Student: The target is chorismate mutase from Sandaracinus amylolyticus, and the binder is a small two-helix protein.
Target sequence: MSTDSLAELRRRIDEADLALLEALAARRRAVLAIADVKRRHGIAVIQPDRFLALVNDRIATGLSLGLSPAFVQTLFERIHEQAIADQLGVVCSEERASK
Starting binder sequence: SDEELEEIKFRSLLYLIRFMKEQLEETREQAEETSSPRRKRFLEREIRFIEEDLEELEERAEEMRKEMEARQ

In silico complex, binder last:
Amino acid sequence: MSTDSLAELRRRIDEADLALLEALAARRRAVLAIADVKRRHGIAVIQPDRFLALVNDRIATGLSLGLSPAFVQTLFERIHEQAIADQLGVVCSEERASK
Amino acid sequence: SDEELEEIKFRSLLYLIRFMKEQLEETREQAEETSSPRRKRFLEREIRFIEEDLEELEERAEEMRKEMEARQ
């Protein structure tokens, strides 16, 4: 433990990255479920005030975890881009066509 | 710190405006390319949402810019 720290630290990074990807995958499933609700109720895919409030909240949470505000801002901007692309793809591909 | 957070909020708003302008162009292209009437109507509705929101967001950004400049 005390001397093979590089290999051990790399394993810790790999484990954290897997957890991050799993969380992103879970997030994406929720986004797709939300897209279905938006399609059924005619709700806009892009919701500016919702996004701005979300980023502000995530910056505050990230600060309590030791993460820089600028990093969290950039991270959630990219996550939002992917979420919008996912929503536009699913809503369009699942419009009222019979199975 | 408060000033830094305000600047981050302003940059997020500017980023969002730029992203939505790019998305508007991409969505217009998709609406022209699709052969599905339902998909076309859906995309045209989203285009209208984006256009309306952009007008308000740009006004908001200009107001924030003036307030921040007044504080220096």
Nothing here is measured: the structures are modelled, and each change in binding reflects how a structure prediction model scores that variant's interface. The first round makes two replacements in the binder's first helix, L5G and I8W. Will the target be bound less tightly after them?

Tutor: No, about equally tightly, according to the prediction. Leu5 has no steady contact with the target, and neither does Gly5. Ile8 makes a hydrogen bond to the target's Gln73 through its backbone. Trp8 keeps that bond and spreads over Pro69, Ala70 and Gln73. The wider aromatic contact brings no visible gain, and the contacts don't say why. The starting design stays the best design so far.

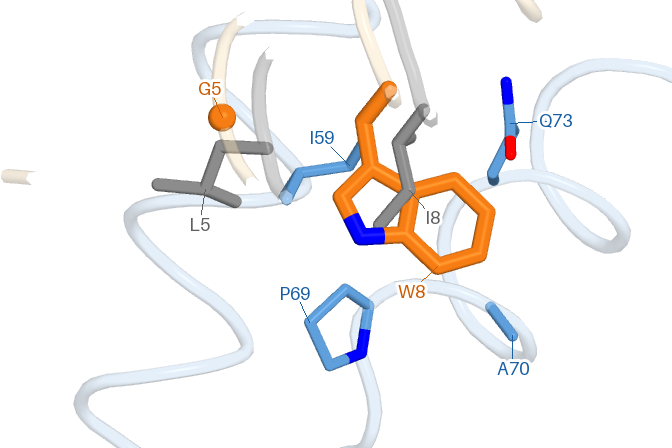
L5G and I8W near the target's Ile59, Pro69, Ala70 and Gln73, with old side chains in gray, new ones in orange and target residues in blue. These views use one predicted model apiece and draw its polar contacts as dashes; the description keeps to bonds found in a majority of the models.

Student: Now the second helix, with F49L and D53T together. Is this variant a weaker or stronger partner for the target?

Tutor: Weaker, it appears, and by a large predicted margin. In the best design so far, Phe49 rests on the target's Ala44 and Asp53 on its Pro48. With both replaced, the model no longer settles on a way for the binder to sit, so there are no new contacts to read. Leu49 is smaller than Phe and not aromatic, which may matter, but the round can't separate the two replacements. Neither is kept.

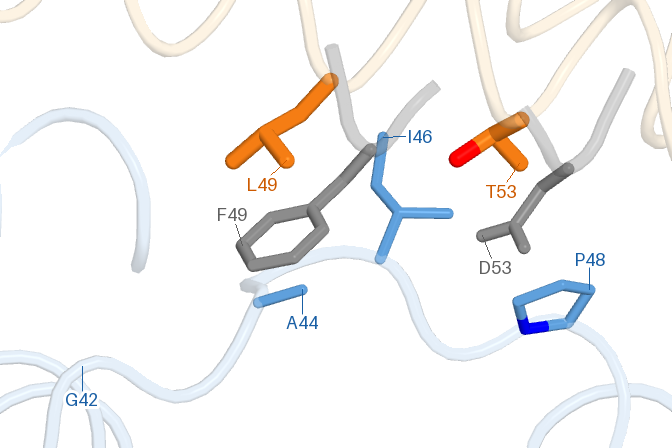
F49L and D53T beside the target's Gly42, Ala44, Ile46 and Pro48.

Student: Back in the first helix, S12G removes a side chain altogether. Does it improve binding to the target?

Tutor: No, it's predicted to be roughly neutral. Ser12 hydrogen-bonds to the target's Gln73, while Gly12 only grazes Gln73 and Glu77. As this is a single replacement, the reading is clean: that hydrogen bond seems to be worth little here. Ser12 stays in the best design so far.

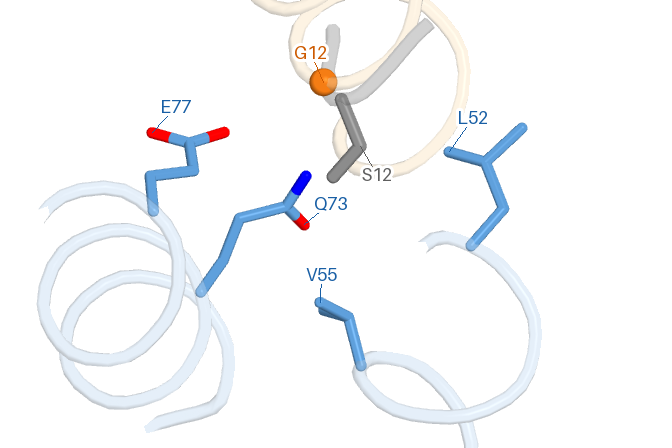
S12G near the target's Leu52, Val55, Gln73 and Glu77.

Student: E46Q, in the second helix, swaps a charged side chain for a neutral one of similar size. With it, is binding to the target tightened or loosened?

Tutor: Tightened, by the look of the prediction. Glu46 hydrogen-bonds to the target's backbone at Val45 and Ile46 and lies against Val45. Gln46 bonds to the backbone at Ile43 and Val45, and touches both Ala44 and Val45. The binder's Phe49 also gains contact with Ile43. A likely reason is that a neutral amide can still hydrogen-bond to the backbone without placing a full charge beside hydrophobic residues. E46Q acts alone, so the gain is its own, and it is carried forward.

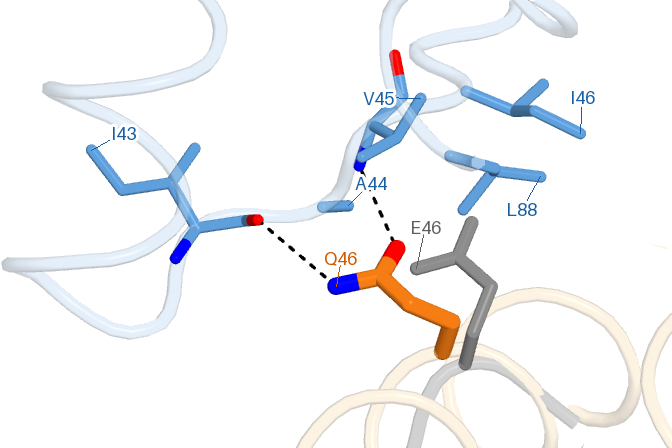
E46Q with the target's Ile43, Ala44, Val45, Ile46 and Leu88.

Student: The next round puts polar side chains in both helices, F19N and F42S. Is it true that they would leave binding to the target unaffected?

Tutor: No, binding would drop, with a large predicted loss. Phe19, in the first helix, covers the target's His80, Glu81 and Ile84. Phe42, in the second, lies against Arg39, Val45, Leu88 and Val91. With both gone, the model finds no settled placement for the binder. Small polar side chains probably can't replace that much hydrophobic contact, though the share owed to each is unknown. Both are dropped.

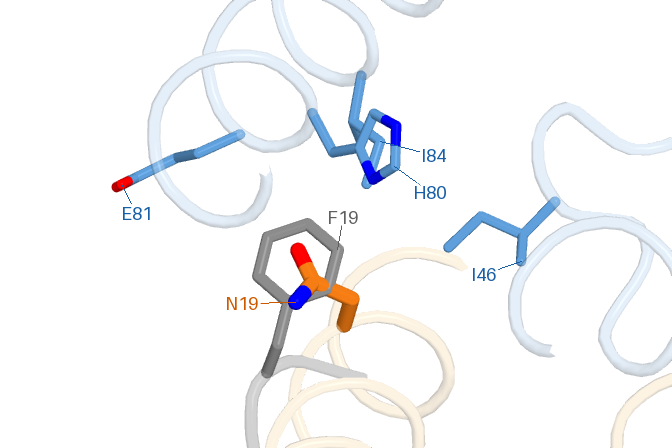
F19N near the target's Ile46, His80, Glu81 and Ile84.

Student: K9F, in the first helix, trades a positive charge for an aromatic ring. Will the target be bound less tightly after it?

Tutor: No, equally tightly, as far as the prediction can tell. Lys9 lies along the target's Asn56, whereas Phe9 turns to Leu52. One modest contact replaces another, which may be why little changes. Lys9 remains.

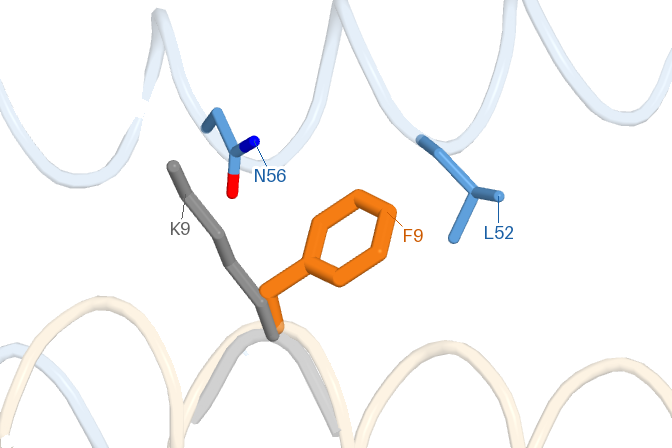
K9F with the target's Leu52 and Asn56.

Student: Three replacements come together here: R11N and Y15H in the first helix, and D53I in the second. Is this variant a weaker or stronger partner for the target?

Tutor: Weaker, it appears, with a large drop predicted. Arg11 only brushes the target's Gln73. Tyr15 does more, touching Phe51, Glu77 and Glu81 and hydrogen-bonding to Glu81 and to the backbone of Glu77. Asp53 rests on Pro48. The altered binder has no reliable modelled placement, so the contacts can't show which replacement does the harm. None is kept.

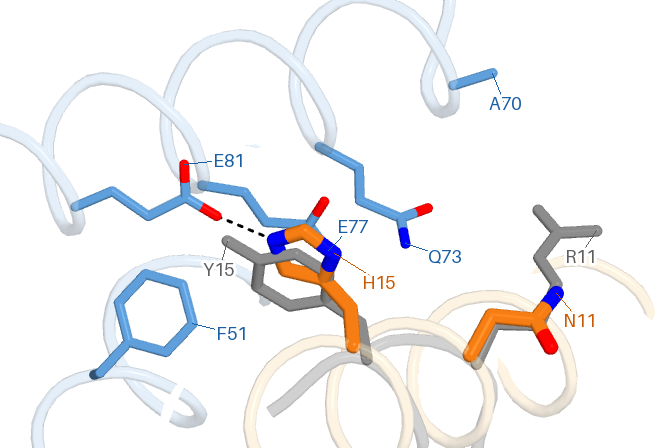
R11N and Y15H near the target's Phe51, Ala70, Gln73, Glu77 and Glu81.

Student: F42I and F49L replace two aromatic side chains of the second helix with aliphatic ones. Does the pair improve binding to the target?

Tutor: No, it makes predicted binding much worse. Phe42 touches the target's Arg39, Val45, Leu88 and Val91, but Ile42 reaches only Val91. Phe49 touches Gly42, Ile43 and Ala44, but Leu49 keeps only Ala44. Elsewhere, the binder's Gln23 loses Ile84 and Leu88, and its Arg39 loses a hydrogen bond to the backbone of Leu88. The smaller side chains probably cover less of the target, but the blame can't be divided. Both Phe residues stay.

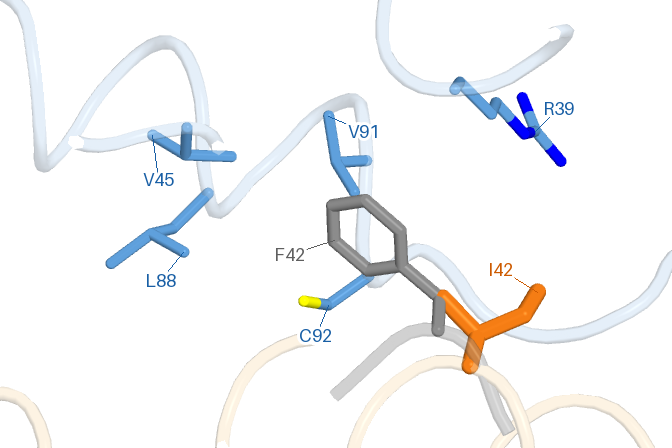
F42I with the target's Arg39, Val45, Leu88, Val91 and Cys92.

Student: Another three arrive together: Y15R in the first helix, F42V and R45Q in the second. With them, is binding to the target tightened or loosened?

Tutor: Tightened, by the look of the prediction. Arg15 gives up Tyr15's contact with the target's Phe51 but forms salt bridges with Glu77 and Glu81. Val42 is smaller than Phe42 and touches Val91 and Cys92. Gln45 still lies against Gly42, as Arg45 does, and adds a hydrogen bond to its backbone. The binder's Ser12 and Arg39 also gain hydrogen bonds, to Glu77 and to the backbone of Cys92. It is tempting to credit the new salt bridges, but nothing here isolates them. All three replacements join E46Q in the best design so far.

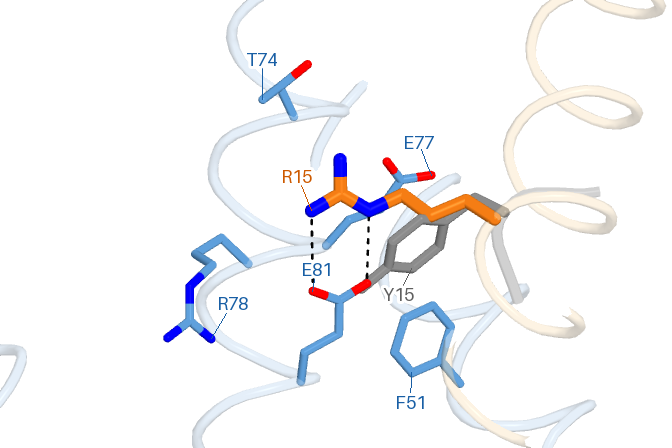
Y15R near the target's Phe51, Thr74, Glu77, Arg78 and Glu81.

Student: From there, the round changes I8M and Q30M in the first helix and V42A in the second. Is it true that they would leave binding to the target unaffected?

Tutor: Yes, essentially unaffected, by the prediction. Met8 keeps the backbone hydrogen bond to the target's Gln73 and adds contact with Pro69. Residue 30 has no steady contact before or after. Ala42 only skims Val91 and Cys92, which Val42 touches more firmly. Small effects could be cancelling out, and the contacts can't settle that. The best design so far is unchanged.

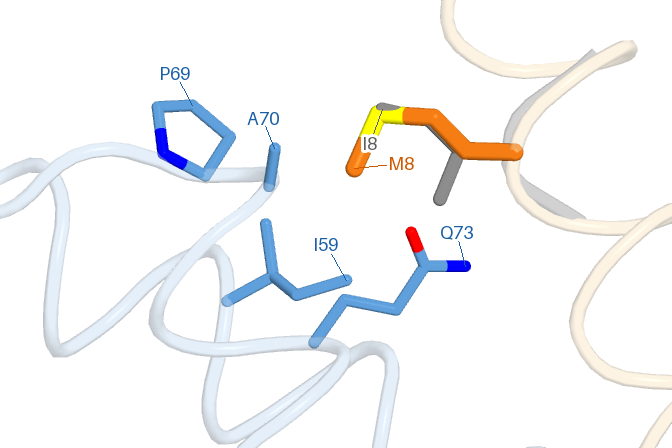
I8M with the target's Ile59, Pro69, Ala70 and Gln73.

Student: R15D reverses the charge at position 15 and changes nothing else. Will the target be bound less tightly after it?

Tutor: No, about equally tightly, the prediction says. That is surprising, because Arg15 forms salt bridges with the target's Glu77 and Glu81, while Asp15 puts a like charge close to Glu77. The contacts don't explain why this costs so little. It does warn against crediting those salt bridges for the earlier gain. Arg15 stays.

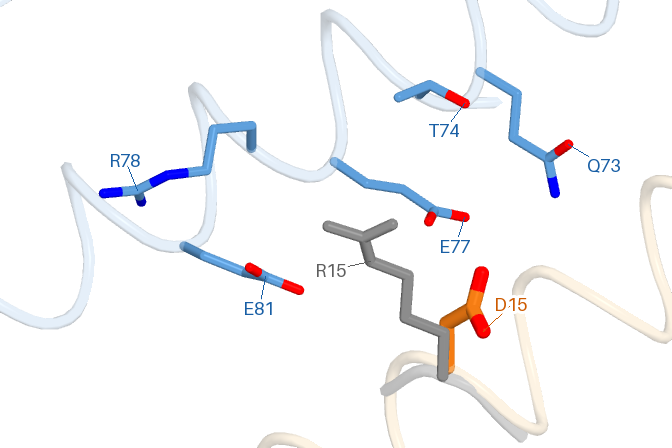
R15D near the target's Gln73, Thr74, Glu77, Arg78 and Glu81.

Student: R15Y restores the original Tyr, and M20A trims a side chain further along the same helix. Is this variant a weaker or stronger partner for the target?

Tutor: Weaker, it appears from the prediction. Tyr15 touches the target's Phe51, Glu77 and Glu81 again, and hydrogen-bonds to His80 and to the backbone of Glu77. Met20 lies against Ile46 and Pro48, but Ala20 has no steady contact. Ala is probably too small to fill Met's place, though the change at position 15 could contribute. Arg15 and Met20 are both retained.

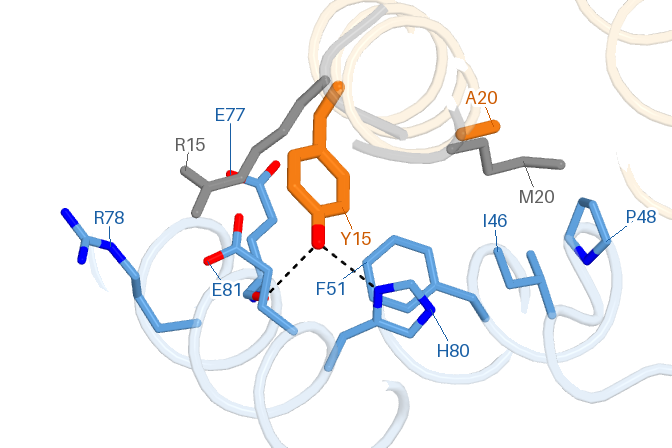
R15Y and M20A near the target's Ile46, Pro48, Phe51, Glu77, Arg78, His80 and Glu81.

Student: This round combines L16Y in the first helix with V42T and R60D in the second. Does the set improve binding to the target?

Tutor: No, it makes predicted binding worse. Leu16 sits against the target's Pro48, Phe51 and Leu52. Tyr16 loses Leu52 but gains Ile46 and His80, including a hydrogen bond to His80. Thr42 keeps Cys92 and loses Val91. Arg60 has a salt bridge with Asp49, while Asp60 has no steady contact, plausibly because two negative charges repel. How much each replacement costs is unresolved, and all three are dropped.

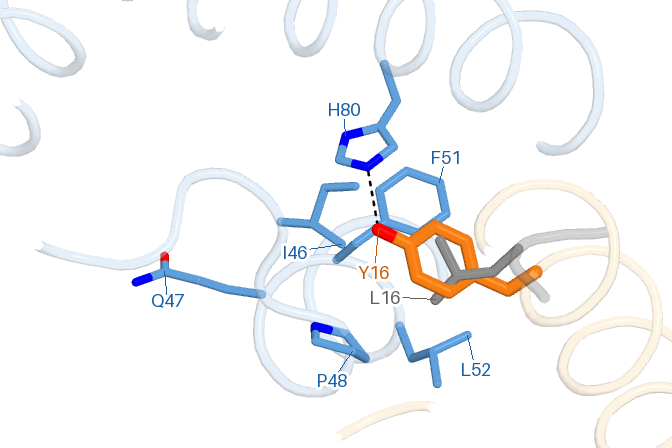
L16Y with the target's Ile46, Gln47, Pro48, Phe51, Leu52 and His80.

Student: Three replacements in the second helix follow: R39K, Q46N and K66A. With them, is binding to the target tightened or loosened?

Tutor: Loosened, by the look of the prediction, and by a lot. The binder's Arg39 hydrogen-bonds to the backbone of the target's Cys92 and touches Cys92 and Glu94, but Lys39 has no steady contact. Gln46 bonds to the backbone of Ile43 and Val45, while Asn46 merely touches Cys92. Asn carries the same amide on a shorter side chain, so reach may matter. Residue 66 has no steady contact either way. The whole binder also shifts in the model, so no single replacement can be blamed. None is kept.

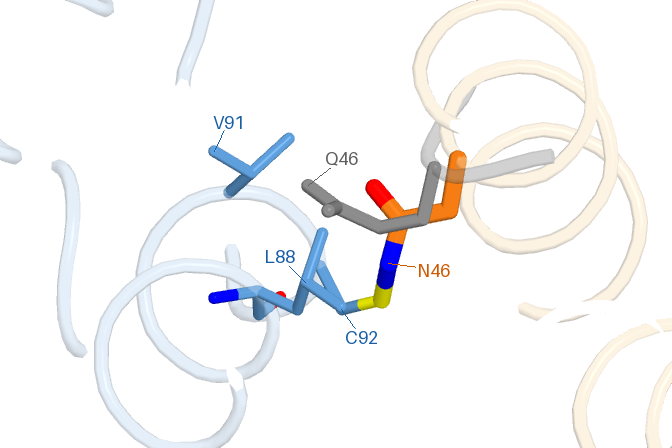
Q46N near the target's Leu88, Val91 and Cys92, with the old binder laid onto the new pose.

Student: L16I and M20L are hydrophobic swaps in the first helix, and R60H is in the second. Is it true that they would leave binding to the target unaffected?

Tutor: No, binding would drop, and the predicted loss is large. Leu16 touches the target's Pro48, Phe51 and Leu52, while Ile16 touches Phe51 and Ile84. Met20 rests on Ile46 and Pro48, but Leu20 makes only glancing contact with Ile46 and Ile84. His60 reaches Pro48 and Leu52 but lacks Arg60's salt bridge with Asp49. The first two swaps stay hydrophobic, so side-chain shape may matter here, though the three effects are tangled. The best design so far keeps Leu16, Met20 and Arg60.

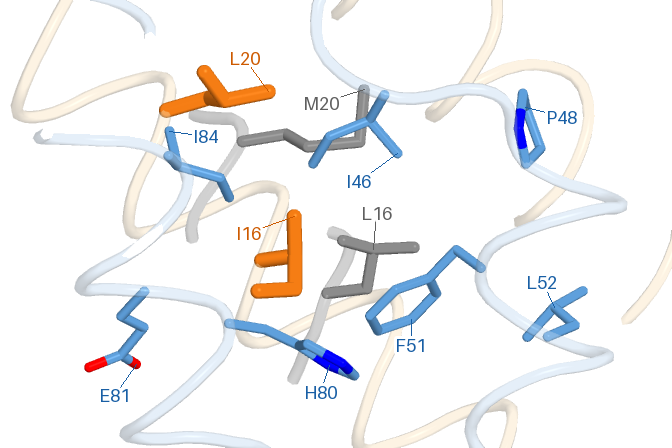
L16I and M20L near the target's Ile46, Pro48, Phe51, Leu52, His80, Glu81 and Ile84.

Student: R11N and S12I change neighbouring residues in the first helix. Will the target be bound less tightly after them?

Tutor: No, more tightly, by the prediction. Arg11 only brushes the target's Gln73, while Asn11 hydrogen-bonds to it. Ser12 hydrogen-bonds to Gln73 and Glu77, but Ile12 instead lies against Val55 and Gln73. A hydrophobic side chain plausibly suits Val55 better than a small polar one. Some contacts are lost elsewhere, including Arg15's salt bridge with Glu81. The pair shares the credit, and both are carried forward.

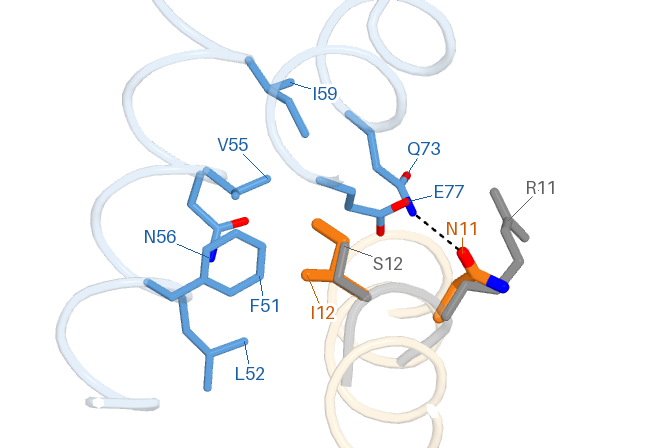
R11N and S12I with the target's Phe51, Leu52, Val55, Asn56, Ile59, Gln73 and Glu77.

Student: I8L is a single replacement between two hydrophobic side chains of equal size. Is this variant a weaker or stronger partner for the target?

Tutor: Apparently neither, on the prediction. In the best design so far, Ile8 has only light contact with the target's Ile59, Pro69 and Gln73, and Leu8 has the same. The binder's Lys9 loses its contact with Asn56, with no clear cost. A position that touches so lightly probably has little influence. Ile8 stays.

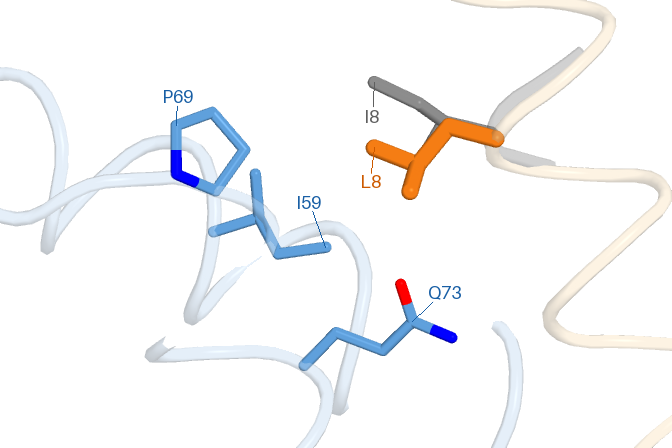
I8L near the target's Ile59, Pro69 and Gln73.

Student: V42L, L43M and I50L adjust three hydrophobic side chains of the second helix. Does the set improve binding to the target?

Tutor: No, it makes predicted binding worse. Leu42 keeps the target's Cys92 but loses Val91. Met43 still touches Cys92, and Leu50 still touches Ile46. Elsewhere, Gln45 loses its hydrogen bond to the backbone of Gly42 and Gln23 loses Leu88, while Ser36 gains a hydrogen bond to Glu94. With gains and losses mixed, the contacts don't clearly explain the result. The original three remain.

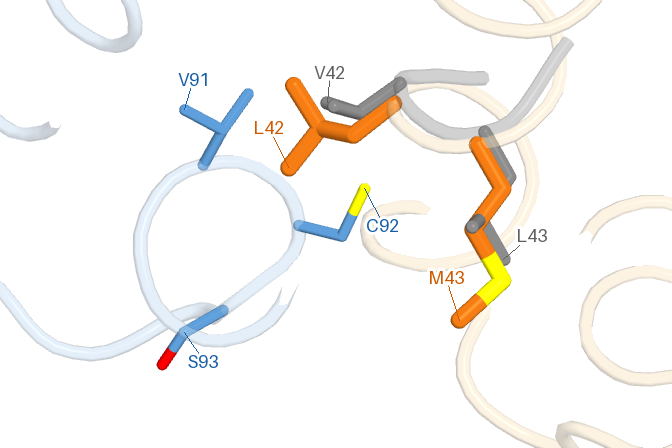
V42L and L43M near the target's Val91, Cys92 and Ser93.

Student: This round pairs T27Y, near the end of the first helix, with R39K at the start of the second. With them, is binding to the target tightened or loosened?

Tutor: Tightened, by the look of the prediction. Thr27 has no steady contact, whereas Tyr27 lies against the target's Leu88, which its larger aromatic side chain may help to cover. Lys39 keeps Cys92 but loses Arg39's contact with Glu94 and its hydrogen bond to the backbone of Cys92. The binder's neighbouring Arg38 now bonds to the backbone of Val91, Cys92 and Ser93. The two replacements aren't separated, and both are kept.

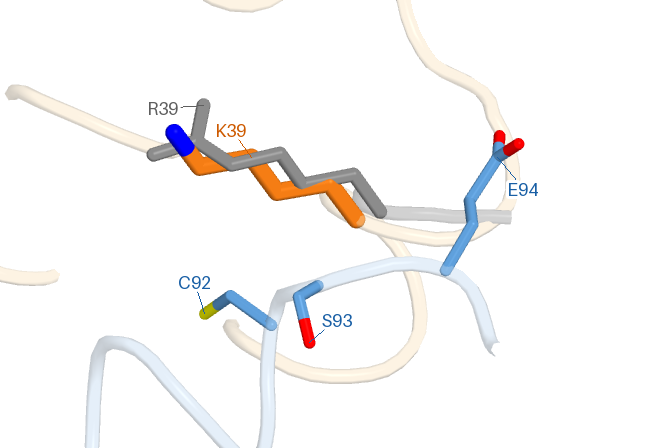
R39K with the target's Cys92, Ser93 and Glu94.

Student: Which design is the best overall?

Tutor: The one from this round. It carries R11N, S12I, Y15R, T27Y, R39K, F42V, R45Q and E46Q, and its predicted binding is far better than the starting design's.
Final binder sequence: SDEELEEIKFNILLRLIRFMKEQLEEYREQAEETSSPRKKRVLEQQIRFIEEDLEELEERAEEMRKEMEARQ

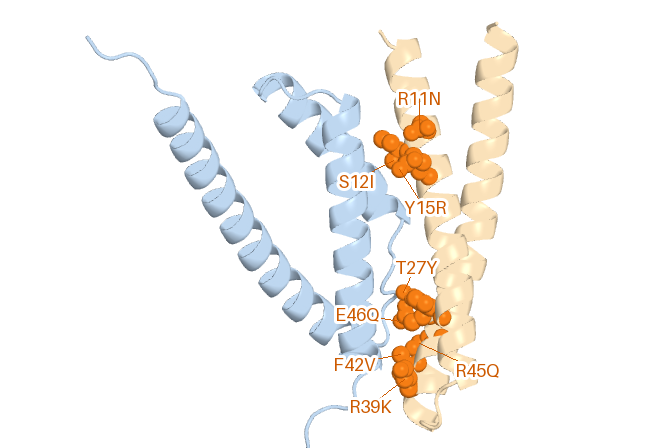
The whole final complex, with the target in pale blue, the binder in pale orange and the side chains that differ from the start as orange spheres.

Student: So what does this target want from a binder?

Tutor: The predictions favor a hydrophobic core with polar contacts around it. In the first helix, Leu16, Phe19 and Met20 cover the target from Pro48 and Phe51 across to Ile84. Every round that changes one of them loses ground, though always in company. Ile12 adds contact with Val55, and Tyr27 with Leu88.

In the second helix, Phe49 rests on Ala44, and both rounds with Leu there do far worse, again in company. Position 42 seems to suit a modest hydrophobic side chain such as Val. The rounds with Ser, Thr, Ile or Leu there all lose, while Ala holds level, but none of these is tested alone.

The clearest polar lesson is at position 46, where neutral Gln beats Glu on its own by meeting the backbone of the target's Ile43 and Val45. The shorter Asn appears only in a round that fails. Gln45 and Arg38 also bond to the target's backbone. Arg60 pairs with Asp49, and both rounds that remove it do worse, so a positive charge looks sensible there. Asp53 is also best left alone, since both rounds that change it fail badly.

Positions 8 and 9 look forgiving, and so does 15, where even a reversed charge costs little. What to avoid, then, is putting small or polar side chains into the hydrophobic core, or assuming that a new salt bridge or a larger ring must help.